Reading a Minibinder Interface on a NUDIX Protein

A phenylalanine, set in a loop between a serine and an alanine, offers its aromatic ring to any partner that approaches. It belongs to our target, a NUDIX domain-containing protein from Actinomycetes, at a site made of loops, strands and helices. The binder is a miniprotein of 82 residues.

The target sequence: MEPSKHFGVYAVWRQDGRIVLVRKARGPYVGLLDLPGGSPEPGESELMTLRRELQEECGVELVRVVDSAVFEFQVDRDSFARSIDFTHSGVVSRVEVASDVVEDITAEDARGVVLATAADAGMFSPLVVEALRHFPDLAP

The starting binder: KDKEIELHIVKLNIDGEEIEHPAYIRIKEDGTIEINIILRHKGDIIMIGITISEEAIEIRIIVQTPKGRVIMYYYKYDLKNQ

Predicted starting complex, target first:
């Protein structure tokens, strides 16, 4: 079992009482709903990273970071319960964005942005759960 | 059109403590049933998700501790595949 680590910066916000998430296509959280965000590219600040990732994944412009929390947690099993040695760390930020996201409700395989409610909680990634621990008033 | 139902019908026993919590149920247009519970218990966040479709019954449980450990459980019972 090979240790792995991942640092990322992520955004959490609500739109119409729902939390804006993205479906993961690969990695330890494959198939789960996760926060938009990712790792800084060379030369990027965390703010630059967050702005880029929100545009790329959600098609929205970051207006402001309202609050942030540093996190780090150990994941012993992936989304299919296979044994892994994975450390996930980074910054989760409560944000305001300039426009509403458009959920792709015509997609046949439910890929892309999902506006999640409590009824989706069984598909939340550990990162989403961690963000809601820090920002419990954002829970859907 | 999907239907969402919130029910106060789940009583859990965790370490001898009884917890009452709503279960969130979504019935999708294709007949898939999703049952979800997310709660806090002694600092842990516990997520339970059950999906019942024509293909499978899937059960996911995630326990996230305040000390930064995440434990995930997953079961899949195939209904169409061997």
């Amino acid at each position: 079992m090979e240790p792995s680590k991942h640092f990322g910066v992520y955004a959490v916000w609500r739109q119409d009482g729902r939390i804006v998430l993205v479906r993961k296509a690969r990695g330890p959280y494959v198939g789960l709903l996760d926060l938009p965000g990712g790792s800084p590219e060379p030369g990027e600040s965390e703010l630059m990273t967050l702005r880029r990732e929100l545009q790329e994944e959600c098609g929205v412009e970051l207006v402001r970071v309202v609050d942030s929390a540093v996190f780090e947690f150990q994941v012993d099993r992936d989304s299919f319960a296979r044994s892994i040695d994975f450390t996930h760390s980074g910054v989760v930020s409560r944000v305001e964005v300039a426009s509403d996201v458009v959920e792709d409700i015509t997609a046949e395989d439910a890929r892309g942005v999902v506006l999640a409610t409590a009824a989706d909680a069984g598909m939340f990634s550990p990162l989403v759960v961690e963000a809601l621990r820090h920002f419990p008033d954002l829970a859907p | 059109k999907d239907k969402e139902i919130e029910l106060h019908i789940v009583k859990l026993n965790i370490d001898g403590e009884e917890i009452e919590h709503p279960a969130y149920i979504r019935i999708k247009e294709d007949g898939t049933i999703e049952i979800n519970i997310i709660l806090r218990h002694k600092g842990d966040i516990i997520m339970i998700g059950i999906t019942i479709s024509e293909e499978a019954i899937e059960i996911r449980i995630i326990v996230q501790t305040p000390k930064g450990r995440v434990i995930m459980y997953y079961y899949k019972y195939d209904l169409k595949n061997q």

Every structure and outcome here is computed from a prediction of the interface, and none is measured. Each round alters the parent sequence, meaning the best design so far, and changes carry forward only when the variant ranks better.

Binder Met72 lies against target Asp78, Ser79 and Pro126, so what happens when we change Met72 to Glu? Predicted binding is about unchanged. The glutamate rests against target Arg77 instead, which suggests that another long, flexible side chain can find a place here.

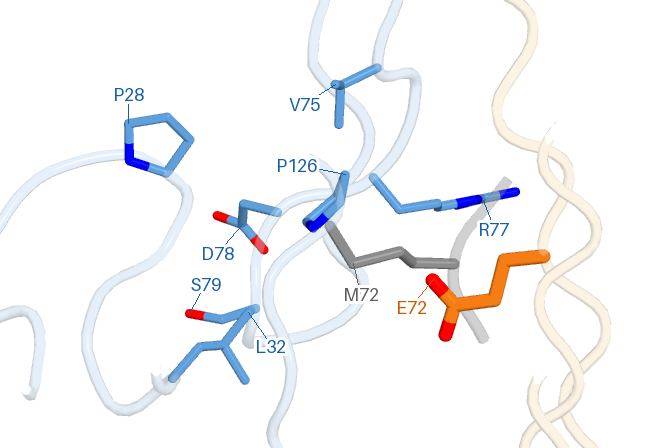
Met72 to Glu, with the old side chain in gray, the new one in orange, and target residues including Arg77, Asp78 and Pro126 in blue. The close-ups each come from a single predicted structure, whose polar contacts are dashed; the discussion ignores those that don't recur across predictions.

What if a ring faces those same target residues, with Met72 to His? This variant ranks worse. No reliable bound arrangement emerges, perhaps because a rigid ring cannot adapt as methionine and glutamate can.

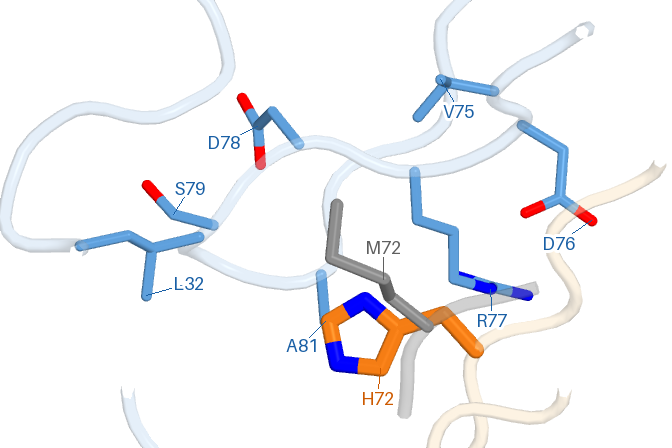
Met72 to His, near target Val75, Asp78 and Ser79.

Binder Ile71, next door, has no consistent contact with the target. What does Ile71 to Thr do? The predicted effect is positive, and Thr71 enters the parent sequence. It forms a hydrogen bond with target Asp76, so the likely gain is a polar partner for that carboxylate.

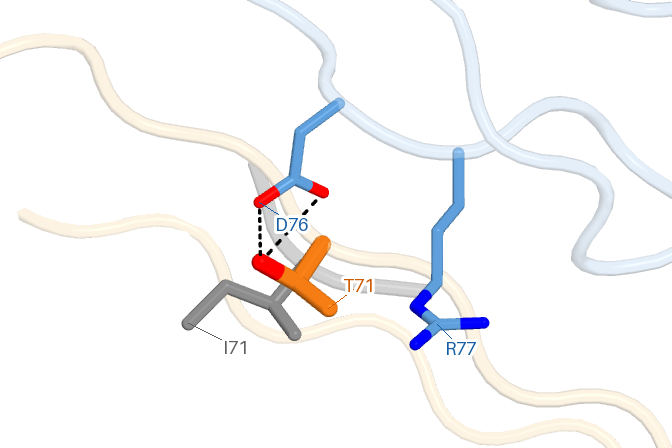
Ile71 to Thr, beside target Asp76 and Arg77.

How does the same swap, Ile45 to Thr, fare where the binder leans on target Val129? It ranks about level with the parent sequence. Threonine keeps that contact and adds a hydrogen bond to target Arg133, which may only repay the loss of hydrophobic surface.

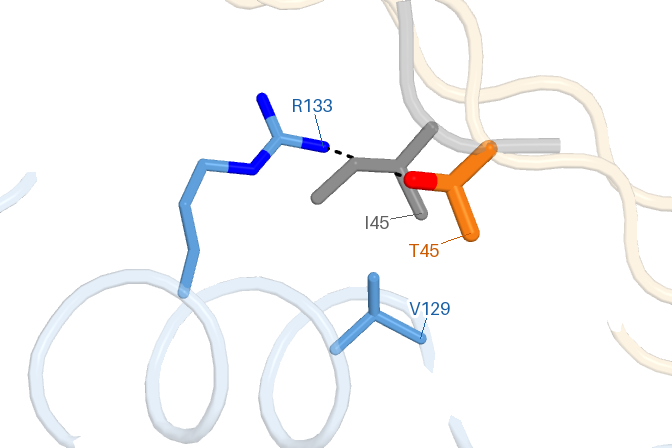
Ile45 to Thr, with target Val129 and Arg133.

Binder Glu34 sits close to target Asp120, negative beside negative. What follows from reversing its charge, Glu34 to Lys? Predicted binding is far weaker. The complex has no dependable pose, and the contacts do not explain why, since charge alone would seem to favor lysine.

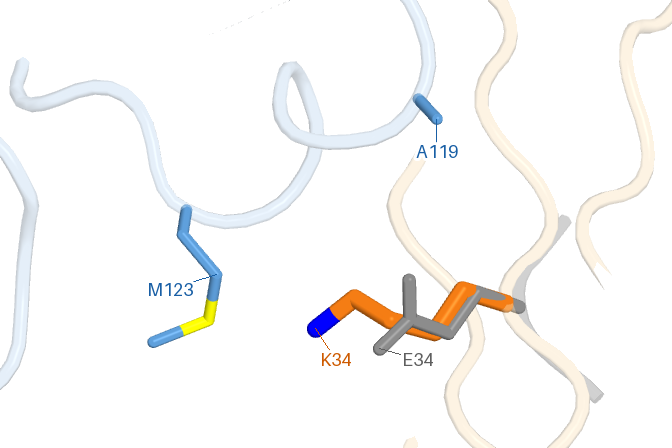
Glu34 to Lys, laid onto the earlier design's pose near target Ala119 and Met123.

Binder Tyr74 meets the loop phenylalanine, target Phe80. What comes of removing its hydroxyl, Tyr74 to Phe? The predicted effect is neutral, and tyrosine stays. The new ring still lies against Phe80, so that contact appears not to need the hydroxyl.

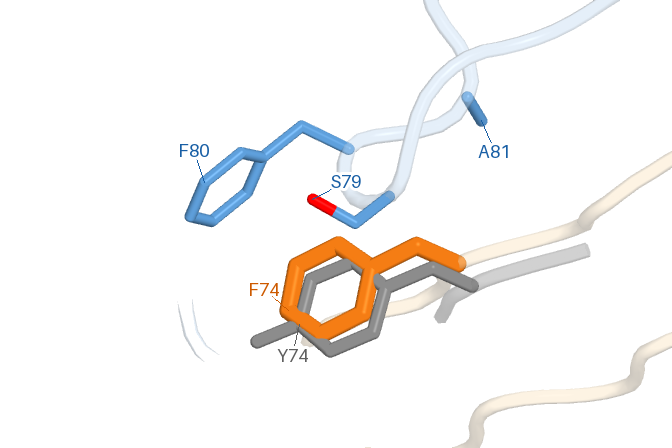
Tyr74 to Phe, alongside target Ser79, Phe80 and Ala81.

In the parent sequence, Met47 touches target Val129, while Met72 reaches target Tyr29, Asp78, Ser79 and Pro126. What if a round combines Met47 to Phe with Met72 to Ile? The result is a far poorer predicted binder, with no trustworthy placement on the target. Stiffer side chains may fit badly where methionines could bend, but we cannot blame either change alone.

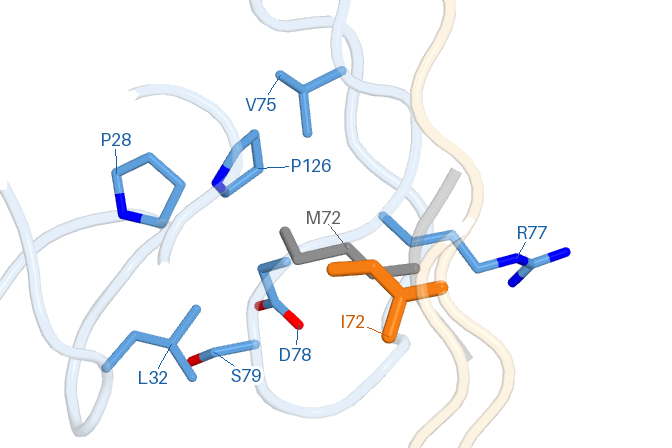
Met72 to Ile, among target residues including Asp78, Ser79 and Pro126.

Binder Arg40 lies near another positive charge, target Arg133, and binder Lys67 grazes target Gln74. What should we expect from Arg40 to Glu with Lys67 to Gln? Predicted binding is improved, and both changes are kept. Neither new residue holds a steady target contact in this model. Relief of the repulsion between arginines is a plausible reason, though it is not tested separately.

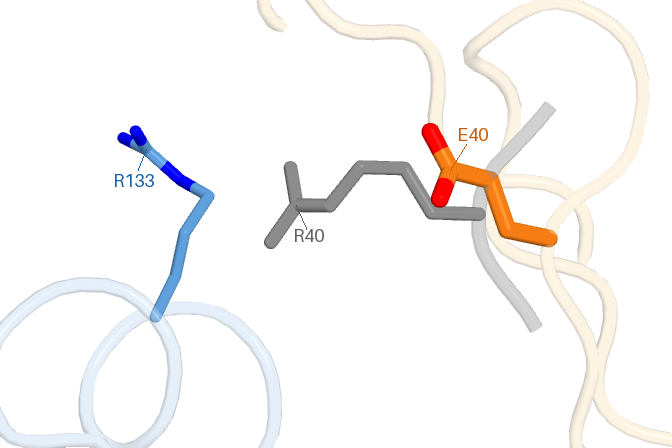
Arg40 to Glu, shown with target Arg133.

Binder Val70 nestles among target Phe73, Val75 and Pro126, and its backbone pairs with target Gln74 and Asp76. How about Val70 to Ile, together with Met72 to Leu at the position facing target Asp78 and Ser79? The pair ranks worse. The binder adopts a different pose in which neither residue reliably meets the target, suggesting that this strand needs the proper shapes as well as hydrophobicity.

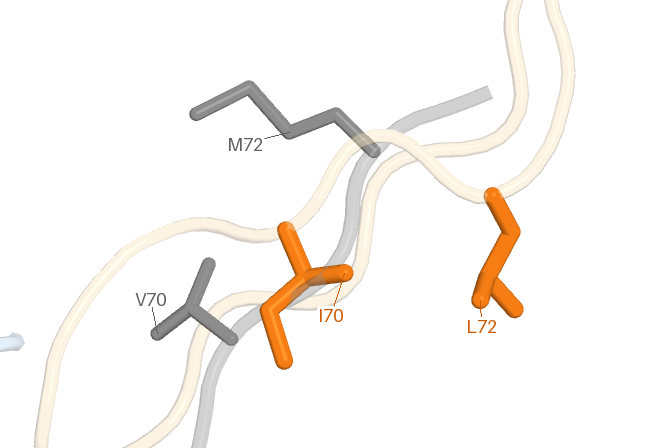
Val70 to Ile and Met72 to Leu, with the old binder laid onto the new pose and no target residue near enough to draw.

Binder Arg60 touches target Leu32 and hydrogen-bonds to the backbone of target Ser79. Binder Gln64 bonds to the backbone of target Pro126 and rests on it and Val129, while binder Tyr73 skims target Ala81. What do Arg60 to Leu, Gln64 to Ile and Tyr73 to Gln do together? Predicted binding is reduced. Leu60 and Ile64 keep their neighbors but lose the hydrogen bonds, which may outweigh a new contact between binder Ile62 and target Leu32. The share of each change is unknown.

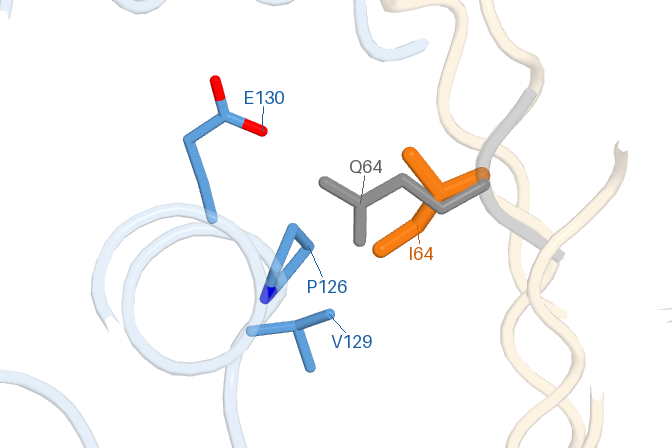
Gln64 to Ile, near target Pro126, Val129 and Glu130.

Binder Asn36 hydrogen-bonds to the backbone of target Ala119 and Gly122. What happens with the similarly sized replacement Asn36 to Leu? The predicted effect is strongly negative, and the binder's position becomes uncertain. A leucine side chain cannot make hydrogen bonds, so it probably leaves those backbone groups without a partner.

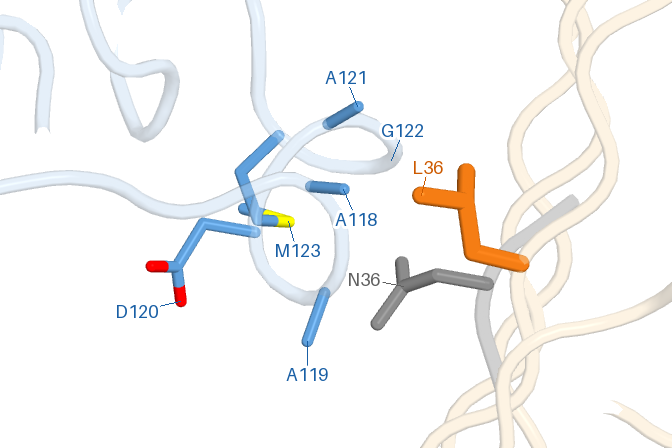
Asn36 to Leu, beside the target stretch from Ala118 to Met123.

Binder Gly68 pairs backbone to backbone with target Gln74. What if it gains a side chain, Gly68 to Thr? This is a poorer predicted binder. Yet the backbone bond survives, threonine touches target Phe73, and nearby binder residues gain hydrogen bonds to target Glu130 and Arg133. The contacts do not account for the loss, though glycine may allow a backbone shape that strains threonine.

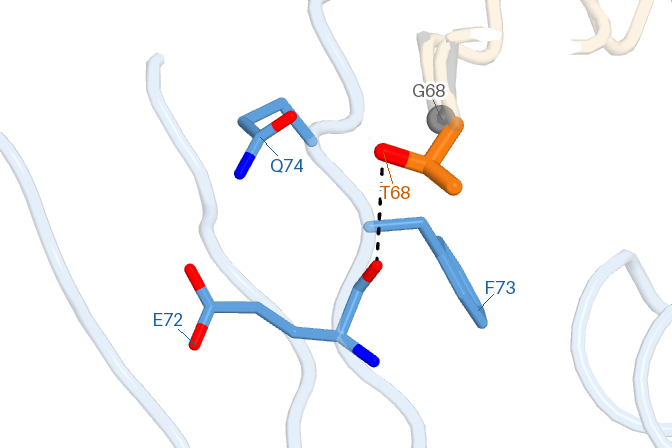
Gly68 to Thr, with target Glu72, Phe73 and Gln74.

Binder Ile5, in a loop, only brushes target Ala119. Does trimming it, Ile5 to Ala, make a difference? The ranking hardly moves, and isoleucine remains. Alanine makes the same glancing contact, so the extra bulk seems to contribute little.

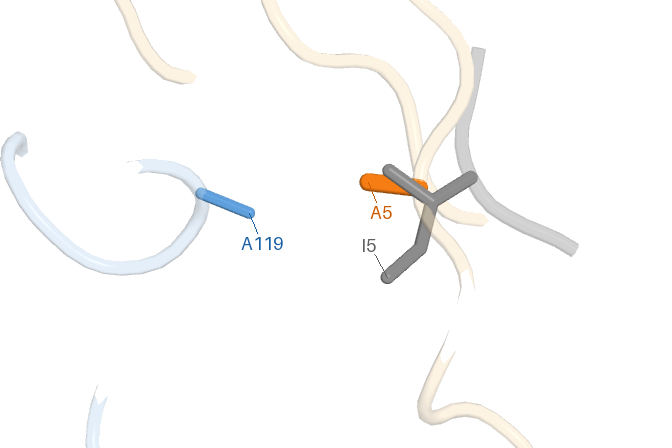
Ile5 to Ala, next to target Ala119.

Now that the parent sequence carries Glu40 and Gln67, how does Tyr74 to Phe fare opposite target Phe80? This time predicted binding is weaker. The ring contact persists, and binder Gln64 gains a backbone hydrogen bond with target Arg133, so the contacts offer no clear cause. The different background may matter, or the predictions may simply vary.

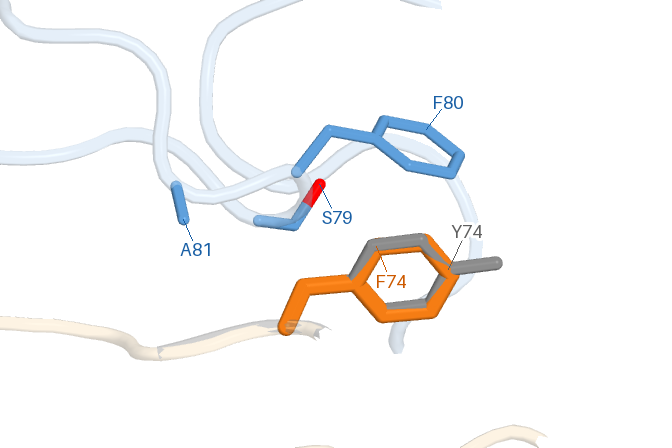
Tyr74 to Phe, near target Ser79, Phe80 and Ala81.

Binder Arg26 touches target Ala119 and forms a salt bridge with target Asp120, while binder Arg60 meets target Leu32 and the Ser79 backbone. What comes of Arg26 to Lys with Arg60 to Ala? The variant ranks far worse and yields no convincing complex. Lysine keeps the charge but alters its geometry, and alanine gives up both reach and side-chain hydrogen bonding, so either could be responsible.

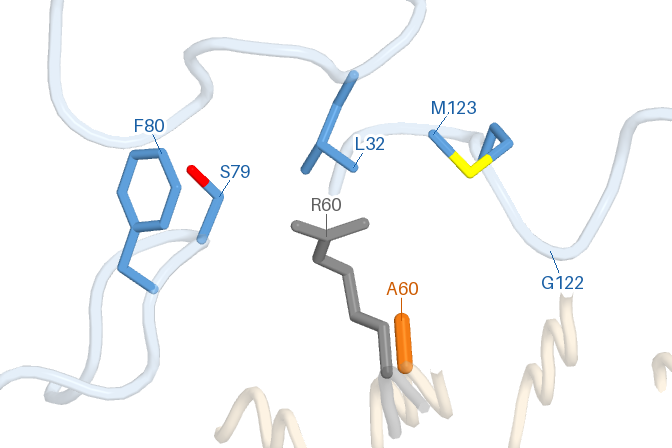
Arg60 to Ala, among target residues including Leu32, Ser79 and Met123.

Binder Ile62 makes only faint contact with target Leu32, Phe124 and Pro126. Where does Ile62 to Thr take us? Predicted binding is stronger, and the change is carried forward. Threonine itself just grazes Pro126, but binder Asn36 now lies against target Ala119 and Asp120, and binder Arg60 against target Met123. The smaller residue may let its neighbors settle closer.

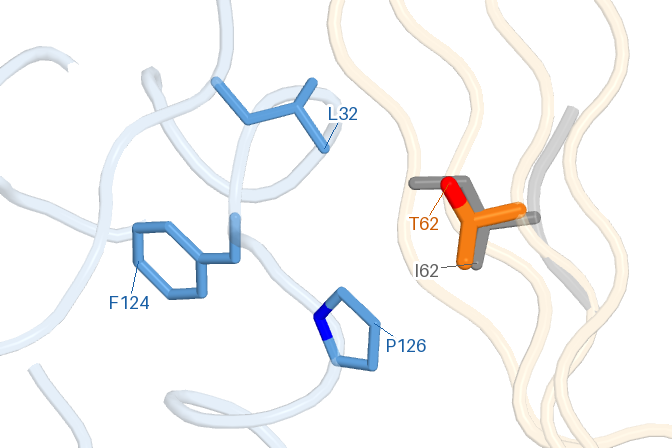
Ile62 to Thr, with target Leu32, Phe124 and Pro126.

Binder Ile37 and Ile48 scarcely reach target Gly122, while binder Thr71 bonds to target Asp76 and touches it and Arg77. What do Ile37 to Thr, Ile48 to Asn and Thr71 to Tyr bring? Predicted binding is greatly reduced. Tyr71 keeps the threonine's contacts, but the binder shifts. It gains contacts with target Arg77 and Ser83, while its Tyr24 leaves target Ala118 and Ala119 and its Arg26 loses the salt bridge. Polar replacements for the isoleucines may disturb the binder's own core, although no change is isolated here.

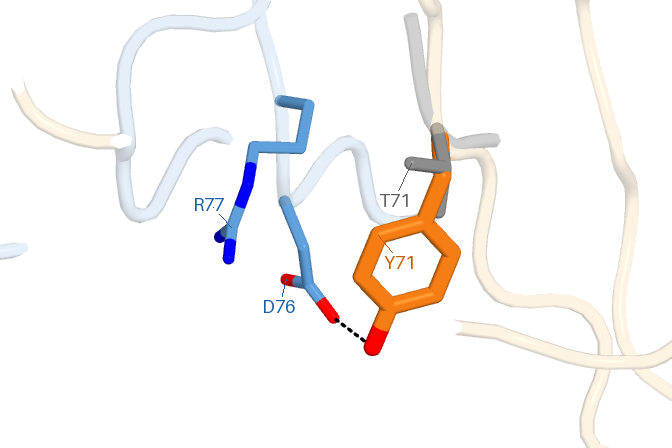
Thr71 to Tyr, beside target Asp76 and Arg77.

Binder Ile5 brushes target Ala119, Ile45 rests on target Val129, and Gln64 meets target Val129 and Pro126, bonding to the latter's backbone. What about Ile5 to Pro, Ile45 to Thr and Gln64 to Leu in one round? The combination is a better predicted binder and becomes the parent sequence. Pro5 settles against Ala119, Thr45 adds a hydrogen bond to target Arg133, and Leu64 spans target Phe73, Pro126 and Val129. Fuller hydrophobic packing is a likely reason, but the credit cannot be divided, and Thr45 alone is neutral in an earlier round.

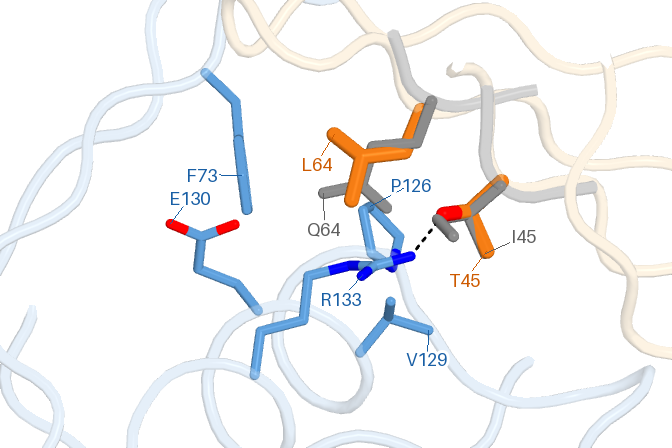
Gln64 to Leu and Ile45 to Thr, with target residues including Phe73, Pro126, Val129 and Arg133.

That variant is the best overall and ranks far better than the start. It carries Pro5, Glu40, Thr45, Thr62, Leu64, Gln67 and Thr71, and its interface is predicted with confidence.

The final binder: KDKEPELHIVKLNIDGEEIEHPAYIRIKEDGTIEINIILEHKGDTIMIGITISEEAIEIRITVLTPQGRVTMYYYKYDLKNQ

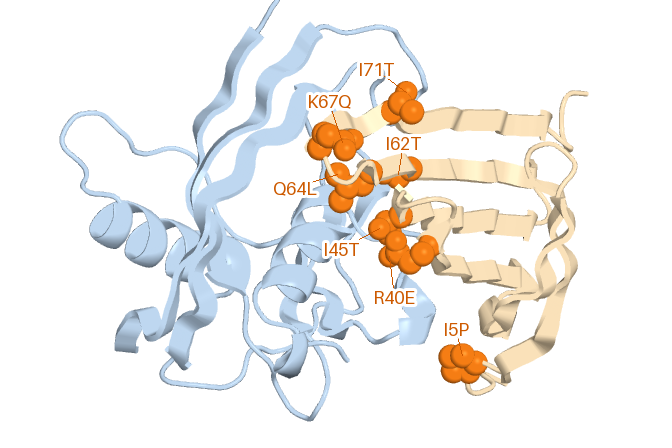
The whole final complex, with the target in pale blue, the binder in pale orange, and side chains that differ from the start as orange spheres.

So what does this target want from a binder? The predictions favor a strand that pairs with the backbone of target Gln74 and Asp76, bearing glycine at 68, valine at 70 and a threonine at 71 for Asp76. Further along, they favor a flexible side chain such as methionine at 72 and a tyrosine at 74 against target Phe80. Around target Ala119 to Met123, the preferred binder has Asn36 bonding to the backbone, Tyr24 covering Ala119 and Arg26 paired with Asp120, while its Arg60 links Met123 with the backbone of target Ser79.

The hydrophobic patch of target Phe73, Pro126 and Val129 is best served in these models by binder Leu64 and Met47, with a small Thr62 alongside. Target Arg133 takes a salt bridge from binder Glu40 and a hydrogen bond from Thr45. Several of these preferences rest on grouped changes or on contacts alone, so they are less certain. The predictions disfavor lysine at binder position 34, leucine at 36, threonine at 68 and histidine at 72, along with combinations that remove Arg60, put branched side chains at 72, or make Ile37 and Ile48 polar.